Scientist: What surface does this minibinder cover on its target, an HPt domain-containing protein from a Bacteroidales bacterium?

The target sequence is MIDRTTFTSMYENFDKEVIDEIIEIFIREYPTRIKELEKDIQAHDFDSLAKHAHSIKGVIANFYDEDARQIAFQLEKKGKSLDSSGLDEDLLLLKKACEHLMAELNEIRKNYR

The 63-residue starting binder is SRYKKLPRRIAKMKDRKAKRAAVSALRSFADSDMDDLIDDFEEFIMSNDDEDEVEEYLDEYFN

Predicted complex (target, then binder):
Amino acid sequence: MIDRTTFTSMYENFDKEVIDEIIEIFIREYPTRIKELEKDIQAHDFDSLAKHAHSIKGVIANFYDEDARQIAFQLEKKGKSLDSSGLDEDLLLLKKACEHLMAELNEIRKNYR
Amino acid sequence: SRYKKLPRRIAKMKDRKAKRAAVSALRSFADSDMDDLIDDFEEFIMSNDDEDEVEEYLDEYFN
């Protein structure tokens, strides 16, 4: 869930088209990012898992959804520590959190179109 | 491409603090090997407000 107060404060001085494009890029690239994480987990590619989880964690941080960010951080930590436990469950949690995040962003982005 | 519209939109921003924050957002989408390109981009757009020169720069490095 987006921290709406922090999001609004952070972006109040941005040009609306800049905010809209930031949101657009995340939504557009999300399916690819999830497929990369799935592939990393299935291949037991912990280096790639850590890198891709770090990347999506950084992108999510732009939107101040701490719950989604923490799930991505959990995947990153398991990649760095070579921990294969619970990775499928963590990825399912990340998918659910990001789908809710994208629904919130699509609602918010109407203010910037 | 993720680098087609966003750099151009950032370059047009007037609020300098917001502009630097927008570059930070751009960096979050980029691979780490893009850090030098994004540093050069930030330096250029923070010191140059000529729309034609900025557009020429962007066409060369962010097409």
């Amino acid at each position: 869930m987006i921290d709406r107060t922090t999001f609004t404060s952070m972006y109040e001085n941005f040009d609306k088209e800049v905010i809209d494009e930031i949101i657009e890029i995340f939504i557009r690239e999300y399916p690819t990012r999830i497929k990369e994480l799935e592939k990393d987990i299935q291949a037991h590619d912990f280096d790639s898992l850590a890198k891709h989880a770090h990347s999506i964690k950084g992108v999510i941080a732009n939107f101040y959804d701490e719950d989604a960010r923490q799930i991505a951080f959990q995947l990153e930590k398991k990649g760095k520590s070579l921990d294969s436990s619970g990775l499928d469950e963590d990825l399912l949690l990340l998918k659910k959190a990001c789908e809710h995040l994208m629904a919130e962003l699509n609602e918010i982005r109407k203010n910037y179109r | 491409s993720r680098y087609k519209k966003l750099p151009r939109r950032i370059a047009k921003m007037k609020d300098r603090k917001a502009k630097r924050a927008a570059v930070s957002a751009l960096r979050s989408f980029a691979d780490s090997d893009m850090d030098d390109l994004i540093d050069d981009f930030e330096e250029f757009i923070m010191s140059n407000d000529d729309e034609d020169e900025v557009e020429e720069y962007l066409d060369e490095y962010f097409n």

Colleague: It covers a mostly helical patch and an adjoining loop, where hydrophobic side chains lie among acidic and other polar ones. The structures and binding effects, however believable, are computed rather than measured.

Scientist: Each round makes swaps in the template, the best binder so far. What does p.Ser1Ala/p.Leu6Asn/p.Arg9Ile do to the starting design?

Colleague: Binder Ser1 has no steady partner. In helix 1, Leu6 rests on target Glu21, Ile22 and Ile25, while Arg9 forms salt bridges with target Glu17 and Glu21. The variant ranks far worse and cannot be placed reliably. Losing leucine's hydrophobic contact is a plausible cause, though the swaps are not separated.

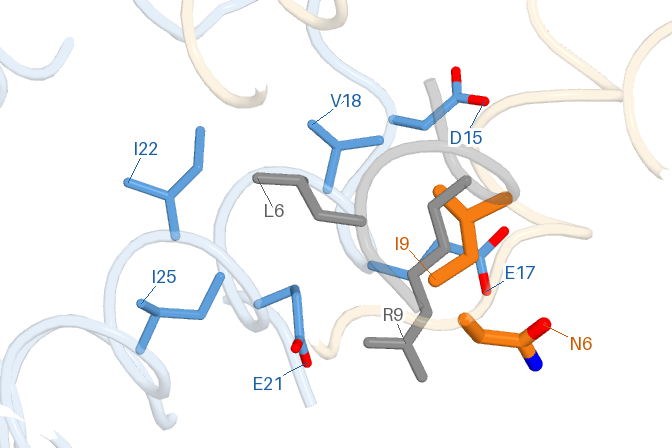
The p.Leu6Asn/p.Arg9Ile swaps are laid onto the template's pose near target Glu17, Glu21, Ile22 and Ile25, with old side chains gray, new ones orange and target residues blue. Each close-up shows one of several predicted models, with close polar atoms joined by dashes; the description keeps to bonds found in a majority of the models.

Scientist: What about p.Arg2Ile/p.Ser28Trp/p.Phe29Met?

Colleague: Binder Arg2, in the opening loop, pairs with target Glu29. In helix 2, Ser28 hydrogen-bonds to target Asn62, and Phe29 lies against target Ile22, Ile25, Phe26 and Val59. Binding is predicted to be much weaker. Ile2 meets target Ile25, Trp28 meets target His54 and Gly58, and Met29 misses Phe26. The new contacts probably fail to repay the lost salt bridge and hydrogen bond.

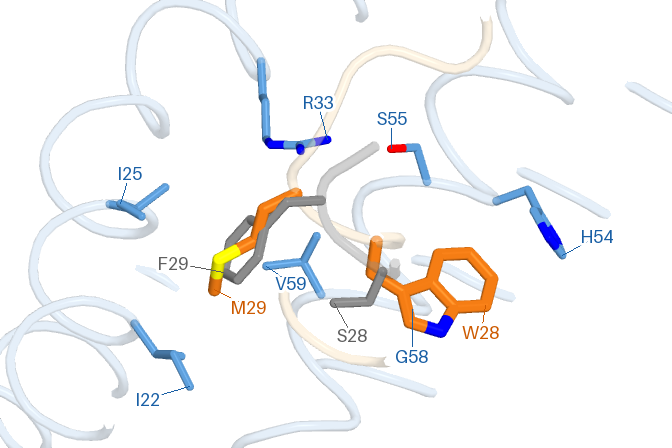
The p.Ser28Trp/p.Phe29Met swaps appear with target Ile22, Ile25, His54, Gly58 and Val59.

Scientist: And p.Leu6Glu/p.Ala25Gly?

Colleague: Binder Leu6 covers target Glu21, Ile22 and Ile25, and Ala25, in helix 2, also touches Ile22. This pair underperforms badly in silico, with no dependable bound structure. Glutamate may be repelled by target Glu21, and glycine may loosen the binder's helix.

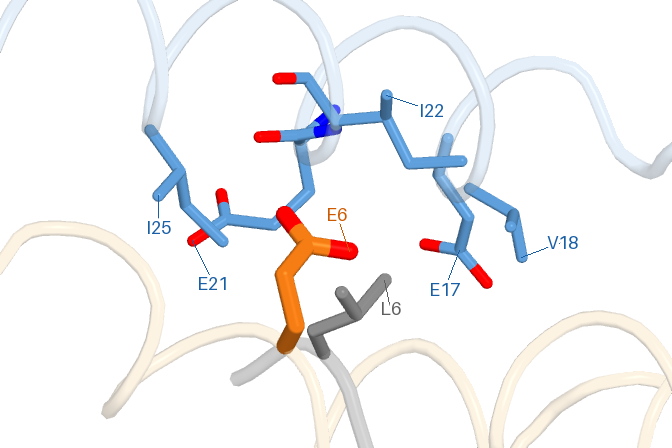
The p.Leu6Glu swap is overlaid on the template's pose beside target Glu21, Ile22 and Ile25.

Scientist: How does p.Lys12Glu/p.Phe29Arg fare?

Colleague: Binder Lys12, in helix 1, only grazes target Asp15, whereas Phe29 sits among the target's hydrophobic side chains. By the model, the variant is far less likely to bind. Its placement is uncertain, but burying a charged arginine where the ring was would probably be costly.

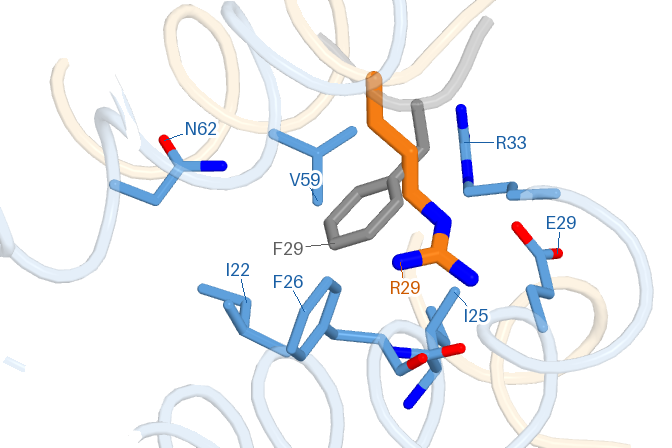
The p.Phe29Arg swap is overlaid on the template's pose near target Ile22, Ile25, Phe26 and Val59.

Scientist: What happens with p.Ile10Leu/p.Ala21Phe?

Colleague: Binder Ile10, in helix 1, brushes target Val18, and Ala21, in helix 2, touches target Phe14. The result ranks much worse. Leu10 still brushes Val18, while Phe21 reaches target Met10, Tyr11, Phe14 and Tyr64. Those added contacts don't explain the drop. The ring may shift the binder, whose Met13 loses target Asp15.

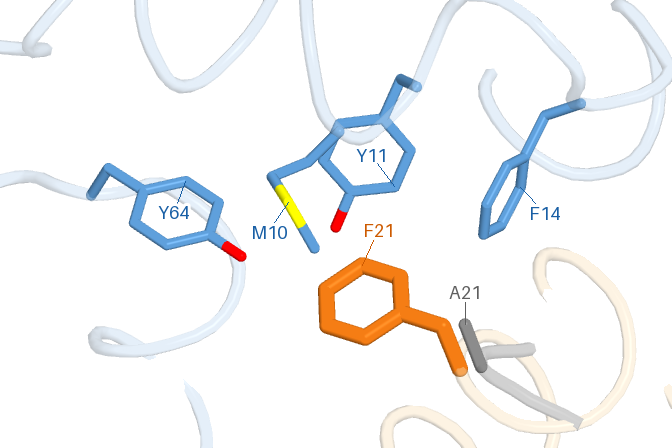
The p.Ala21Phe swap is shown with target Met10, Tyr11, Phe14 and Tyr64.

Scientist: And p.Ala21Asn/p.Ala25Ser?

Colleague: These binder alanines touch target Phe14 and Ile22, respectively. The ranking hardly moves, so the starting design remains the template. Both contacts persist, Asn21 adds target Met10, and Ser25 hydrogen-bonds to target Asn62. Perhaps the gains just offset the cost of taking polar groups out of water.

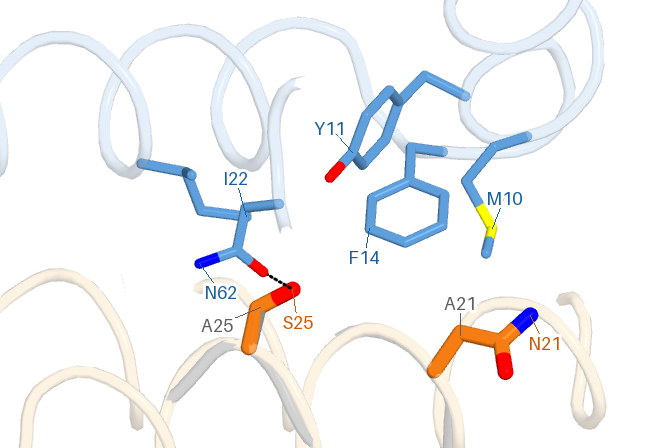
The p.Ala21Asn/p.Ala25Ser swaps appear with target Met10, Phe14, Ile22 and Asn62.

Scientist: What comes of p.Ala18Glu/p.Ala25Gly?

Colleague: Binder Ala18, in helix 2, lies against the target loop at Asn13 and Phe14, and Ala25 against target Ile22. Predicted binding is far weaker, and no trustworthy pose emerges. Glutamate may crowd the loop, but both rounds containing Gly25 fare badly, which casts suspicion on removing that side chain.

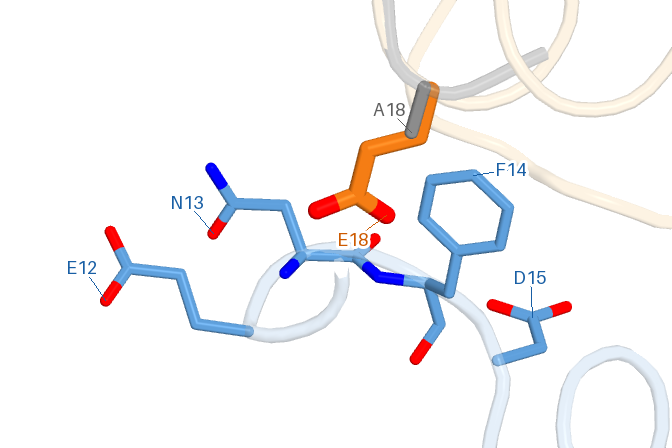
The p.Ala18Glu swap is laid onto the template's pose beside target Glu12, Asn13, Phe14 and Asp15.

Scientist: How about p.Ala25Val/p.Phe29Leu?

Colleague: Binder Ala25 and Phe29 share target Ile22, with the ring also covering target Ile25, Phe26 and Val59. This pair ranks better and becomes the template. Val25 touches target Ile22 and Asn62, Leu29 retains Ile25 and Val59, and binder Arg9 gains a hydrogen bond to the backbone of target Glu17. Enlarging one hydrophobic residue while shrinking its neighbor a turn away may seat the helix better, though neither earns the credit alone.

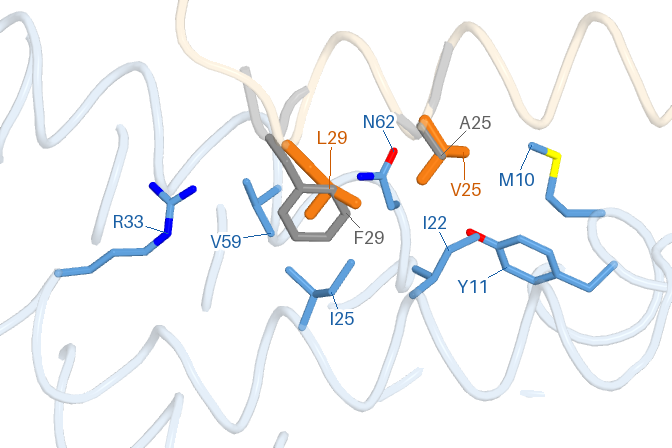
The p.Ala25Val/p.Phe29Leu swaps are drawn with target Ile22, Ile25, Val59 and Asn62.

Scientist: What does p.Arg2Lys/p.Lys5Arg/p.Tyr61Asn do?

Colleague: Binder Arg2 touches target Ile25 and pairs with Glu29, close to the target's positive Arg33. Lys5, in helix 1, leans on target Glu21, and Tyr61, in helix 4, has no steady target contact. The variant is predicted to bind more tightly, so all three swaps carry forward. Lys2 keeps the same partners, Asn61 still has none, Arg5 adds a salt bridge to Glu21, and binder Leu29 picks up target Ile22. The added bridge and packing may both help.

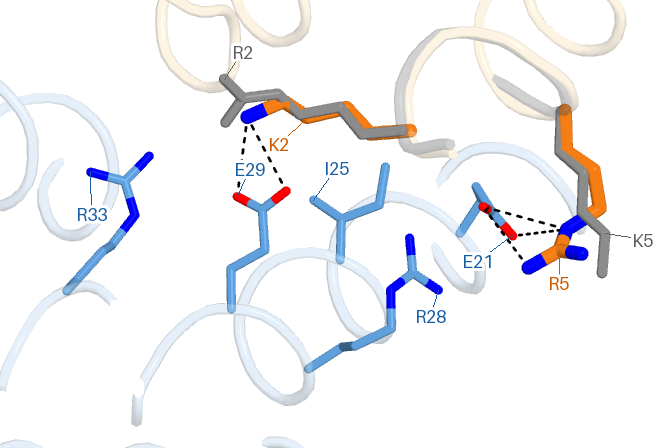
The p.Arg2Lys/p.Lys5Arg swaps appear with target Glu21, Ile25, Arg28, Glu29 and Arg33.

Scientist: And p.Pro7Ala/p.Ser24Glu?

Colleague: Neither Pro7, in binder helix 1, nor Ser24, in helix 2, steadily touches the target. The variant outperforms the template in silico and replaces it. The new residues make no steady contact either, but binder Tyr3 gains target Ile25, Arg9 gains target Val18, and the Leu29 backbone hydrogen-bonds to target Arg33. Binder Lys2 leaves Ile25, and both it and Arg5 escape nearby positive charges. The benefit seems indirect, possibly because alanine suits a helix better than proline.

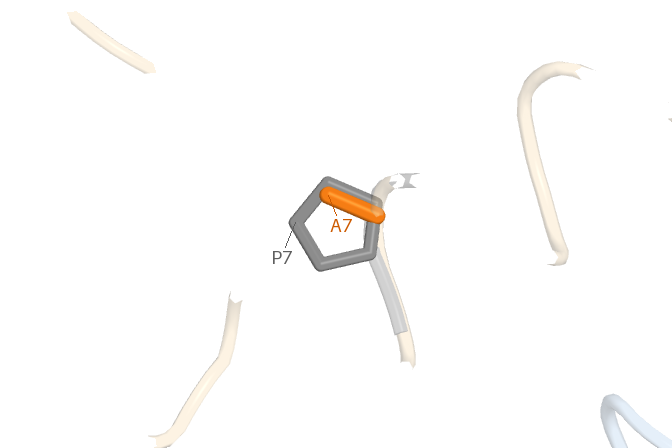
The p.Pro7Ala swap is shown with no target residue near enough to draw.

Scientist: What about p.Met13Leu/p.Ala22Leu?

Colleague: Met13, in a binder loop, spans target Phe14, Asp15 and Val18, while Ala22, in helix 2, touches Phe14. The model makes this variant much less likely to bind. Leu13 keeps only Asp15, Leu22 reaches Phe14 and Val18, and binder Arg9 loses its bonds to target Glu17 and Glu21. Extra bulk at position 22 may push its neighbors out of place.

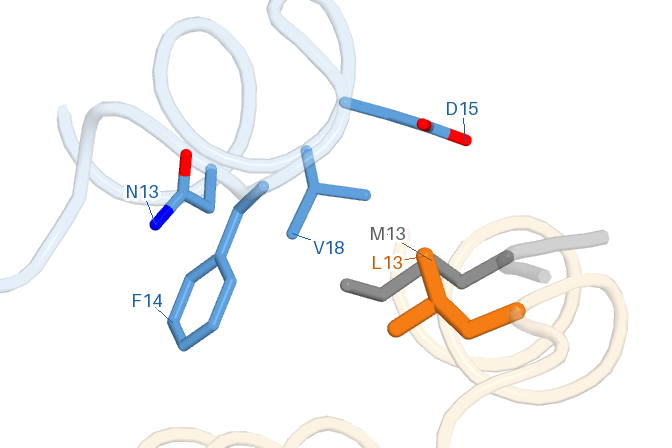
The p.Met13Leu swap is drawn with target Asn13, Phe14, Asp15 and Val18.

Scientist: How does p.Arg9Glu/p.Ala21Gly compare?

Colleague: Binder Arg9 engages target Glu17, Val18 and Glu21, and Ala21 touches target Phe14. The variant ranks about level, and the template stays. Glu9 sits against the like-charged Glu17, and Gly21 scarcely reaches Phe14. New packing may compensate, since binder Leu6 and Ile10 settle on target Val18, and Leu29 on target Ile22. The salt bridge from position 9 appears dispensable here.

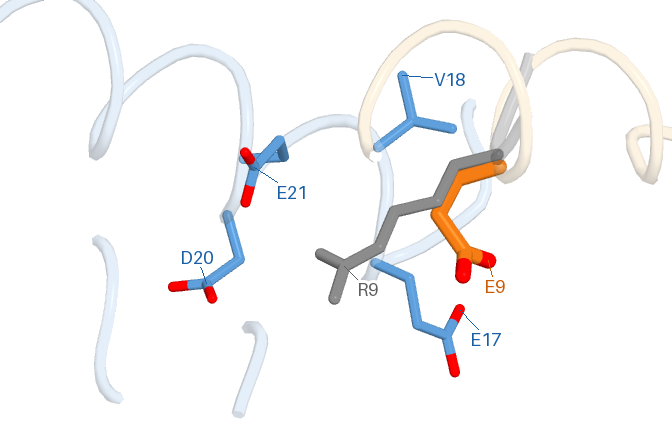
The p.Arg9Glu swap appears with target Glu17, Val18, Asp20 and Glu21.

Scientist: And p.Arg9Glu/p.Ala22Leu?

Colleague: Binder Arg9 again starts on target Glu17, Val18 and Glu21, with Ala22 on target Phe14. In silico, this combination underperforms by a wide margin. Glu9 lies near the target's acidic Asp15 and Glu17, and Leu22 adds Val18, while binder Ala18 loses target Asn13 and Ala21 loses Phe14. Since Glu9 is tolerated alongside Gly21, crowding by Leu22 is the likelier cause.

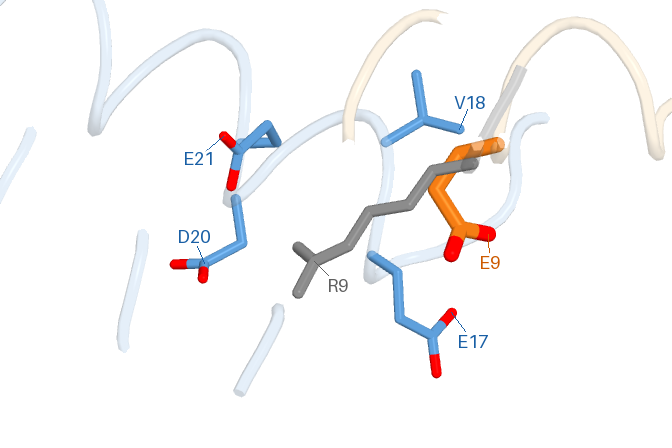
The p.Arg9Glu swap is shown beside target Glu17, Val18, Asp20 and Glu21.

Scientist: What happens with p.Ile10Phe/p.Ala21Gly?

Colleague: Binder Ile10 just grazes target Val18, and Ala21 rests on target Phe14. This design ranks far worse. Phe10 presses on Val18 and Gly21 nearly leaves Phe14, while binder Tyr3 loses target Ile25 and Met13 loses target Asp15. Gly21 is tolerated alongside Glu9, so the swap at position 10 is more suspect. With Leu10 also in a poor variant, shape may matter as well as size.

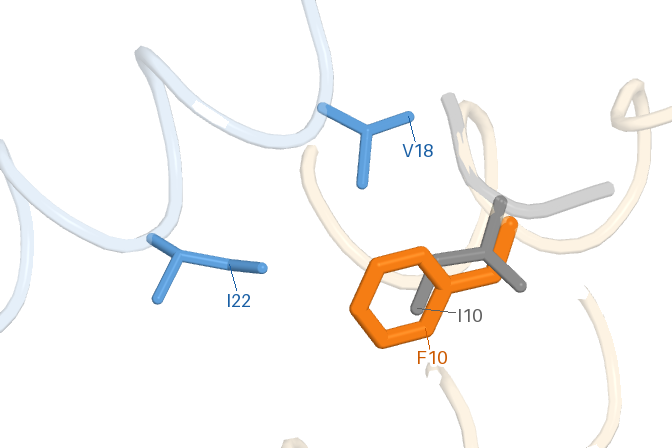
The p.Ile10Phe swap is drawn with target Val18 and Ile22.

Scientist: How about p.Met13Tyr/p.Ala22Ile?

Colleague: Binder Met13 covers target Phe14, Asp15 and Val18, and Ala22 adjoins Phe14. Much weaker binding is predicted. Tyr13 retains only Asp15, Ile22 meets Phe14 and Val18, and binder Arg9 loses its bonds to target Glu17 and Glu21. Every enlargement of position 22 accompanies a large drop, suggesting limited room, though losing methionine's flexible reach may contribute.

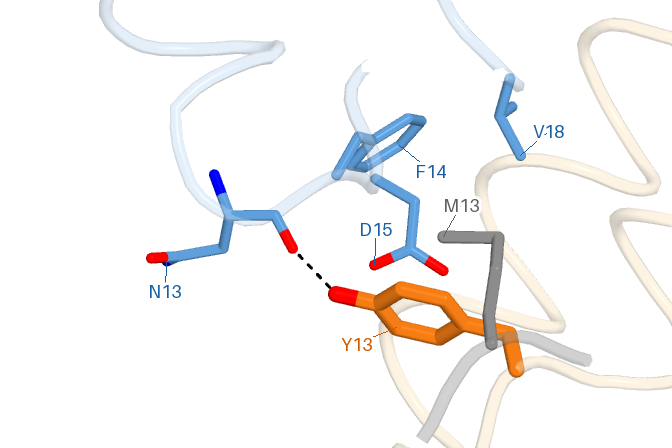
The p.Met13Tyr swap appears with target Asn13, Phe14, Asp15 and Val18.

Scientist: What does p.Lys2Gln/p.Arg9Lys/p.Asp15Asn do?

Colleague: Binder Lys2 and Arg9 form salt bridges with target Glu29 and Glu21, respectively, and the binder's loop residue Asp15 skims target Asn13. Predicted binding is essentially unchanged, and the template stands. Gln2 hydrogen-bonds to Glu29, Lys9 keeps the bridge to Glu21, and Asn15 still skims Asn13. Similar polar contacts probably stand in for the old ones.

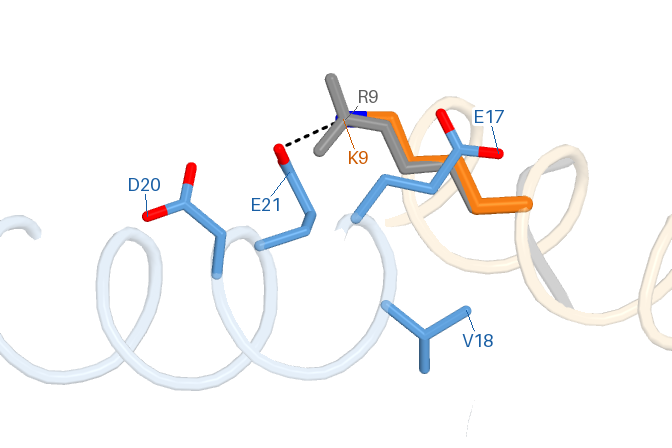
The p.Arg9Lys swap is shown with target Glu17, Val18, Asp20 and Glu21.

Scientist: Which design is best overall?

Colleague: The one carrying p.Arg2Lys/p.Lys5Arg/p.Pro7Ala/p.Ser24Glu/p.Ala25Val/p.Phe29Leu/p.Tyr61Asn. It ranks far better than the start, and its interface is predicted with confidence.

Its sequence is SKYKRLARRIAKMKDRKAKRAAVEVLRSLADSDMDDLIDDFEEFIMSNDDEDEVEEYLDENFN

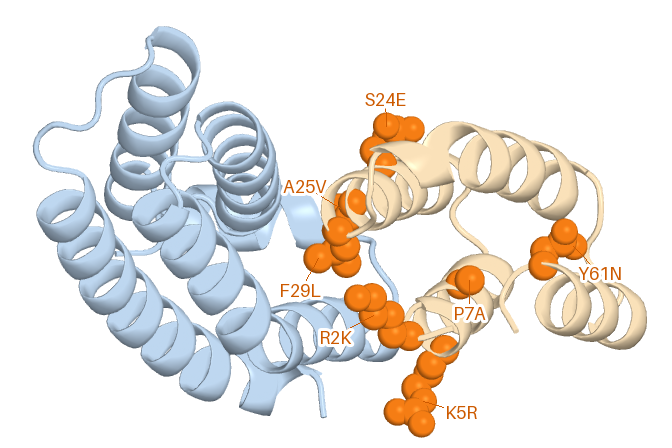
The whole final complex shows the target in pale blue and the binder in pale orange, with side chains that differ from the start as orange spheres.

Scientist: So what does this target want from a binder?

Colleague: The predictions favor a hydrophobic center, with binder Leu6, Val25 and Leu29 together covering target Ile22, Ile25 and Val59, assisted by binder Tyr3. Around target Phe14, they favor a flexible Met13 and small residues at binder positions 18, 21 and 22. At the rim, binder Lys2, Arg5 and Arg9 face the target's glutamates and Ser28 hydrogen-bonds to target Asn62, though positions 2 and 9 can do without a positive charge in some combinations.

Because the swaps come in groups, the warnings are inferences. In the binder, the predictions argue against polar residues at 6, charge at 29, glycine at 25, large side chains at 21, 22 or 28, and replacing Ile10 or Met13. They favor a close fit over simply adding contacts.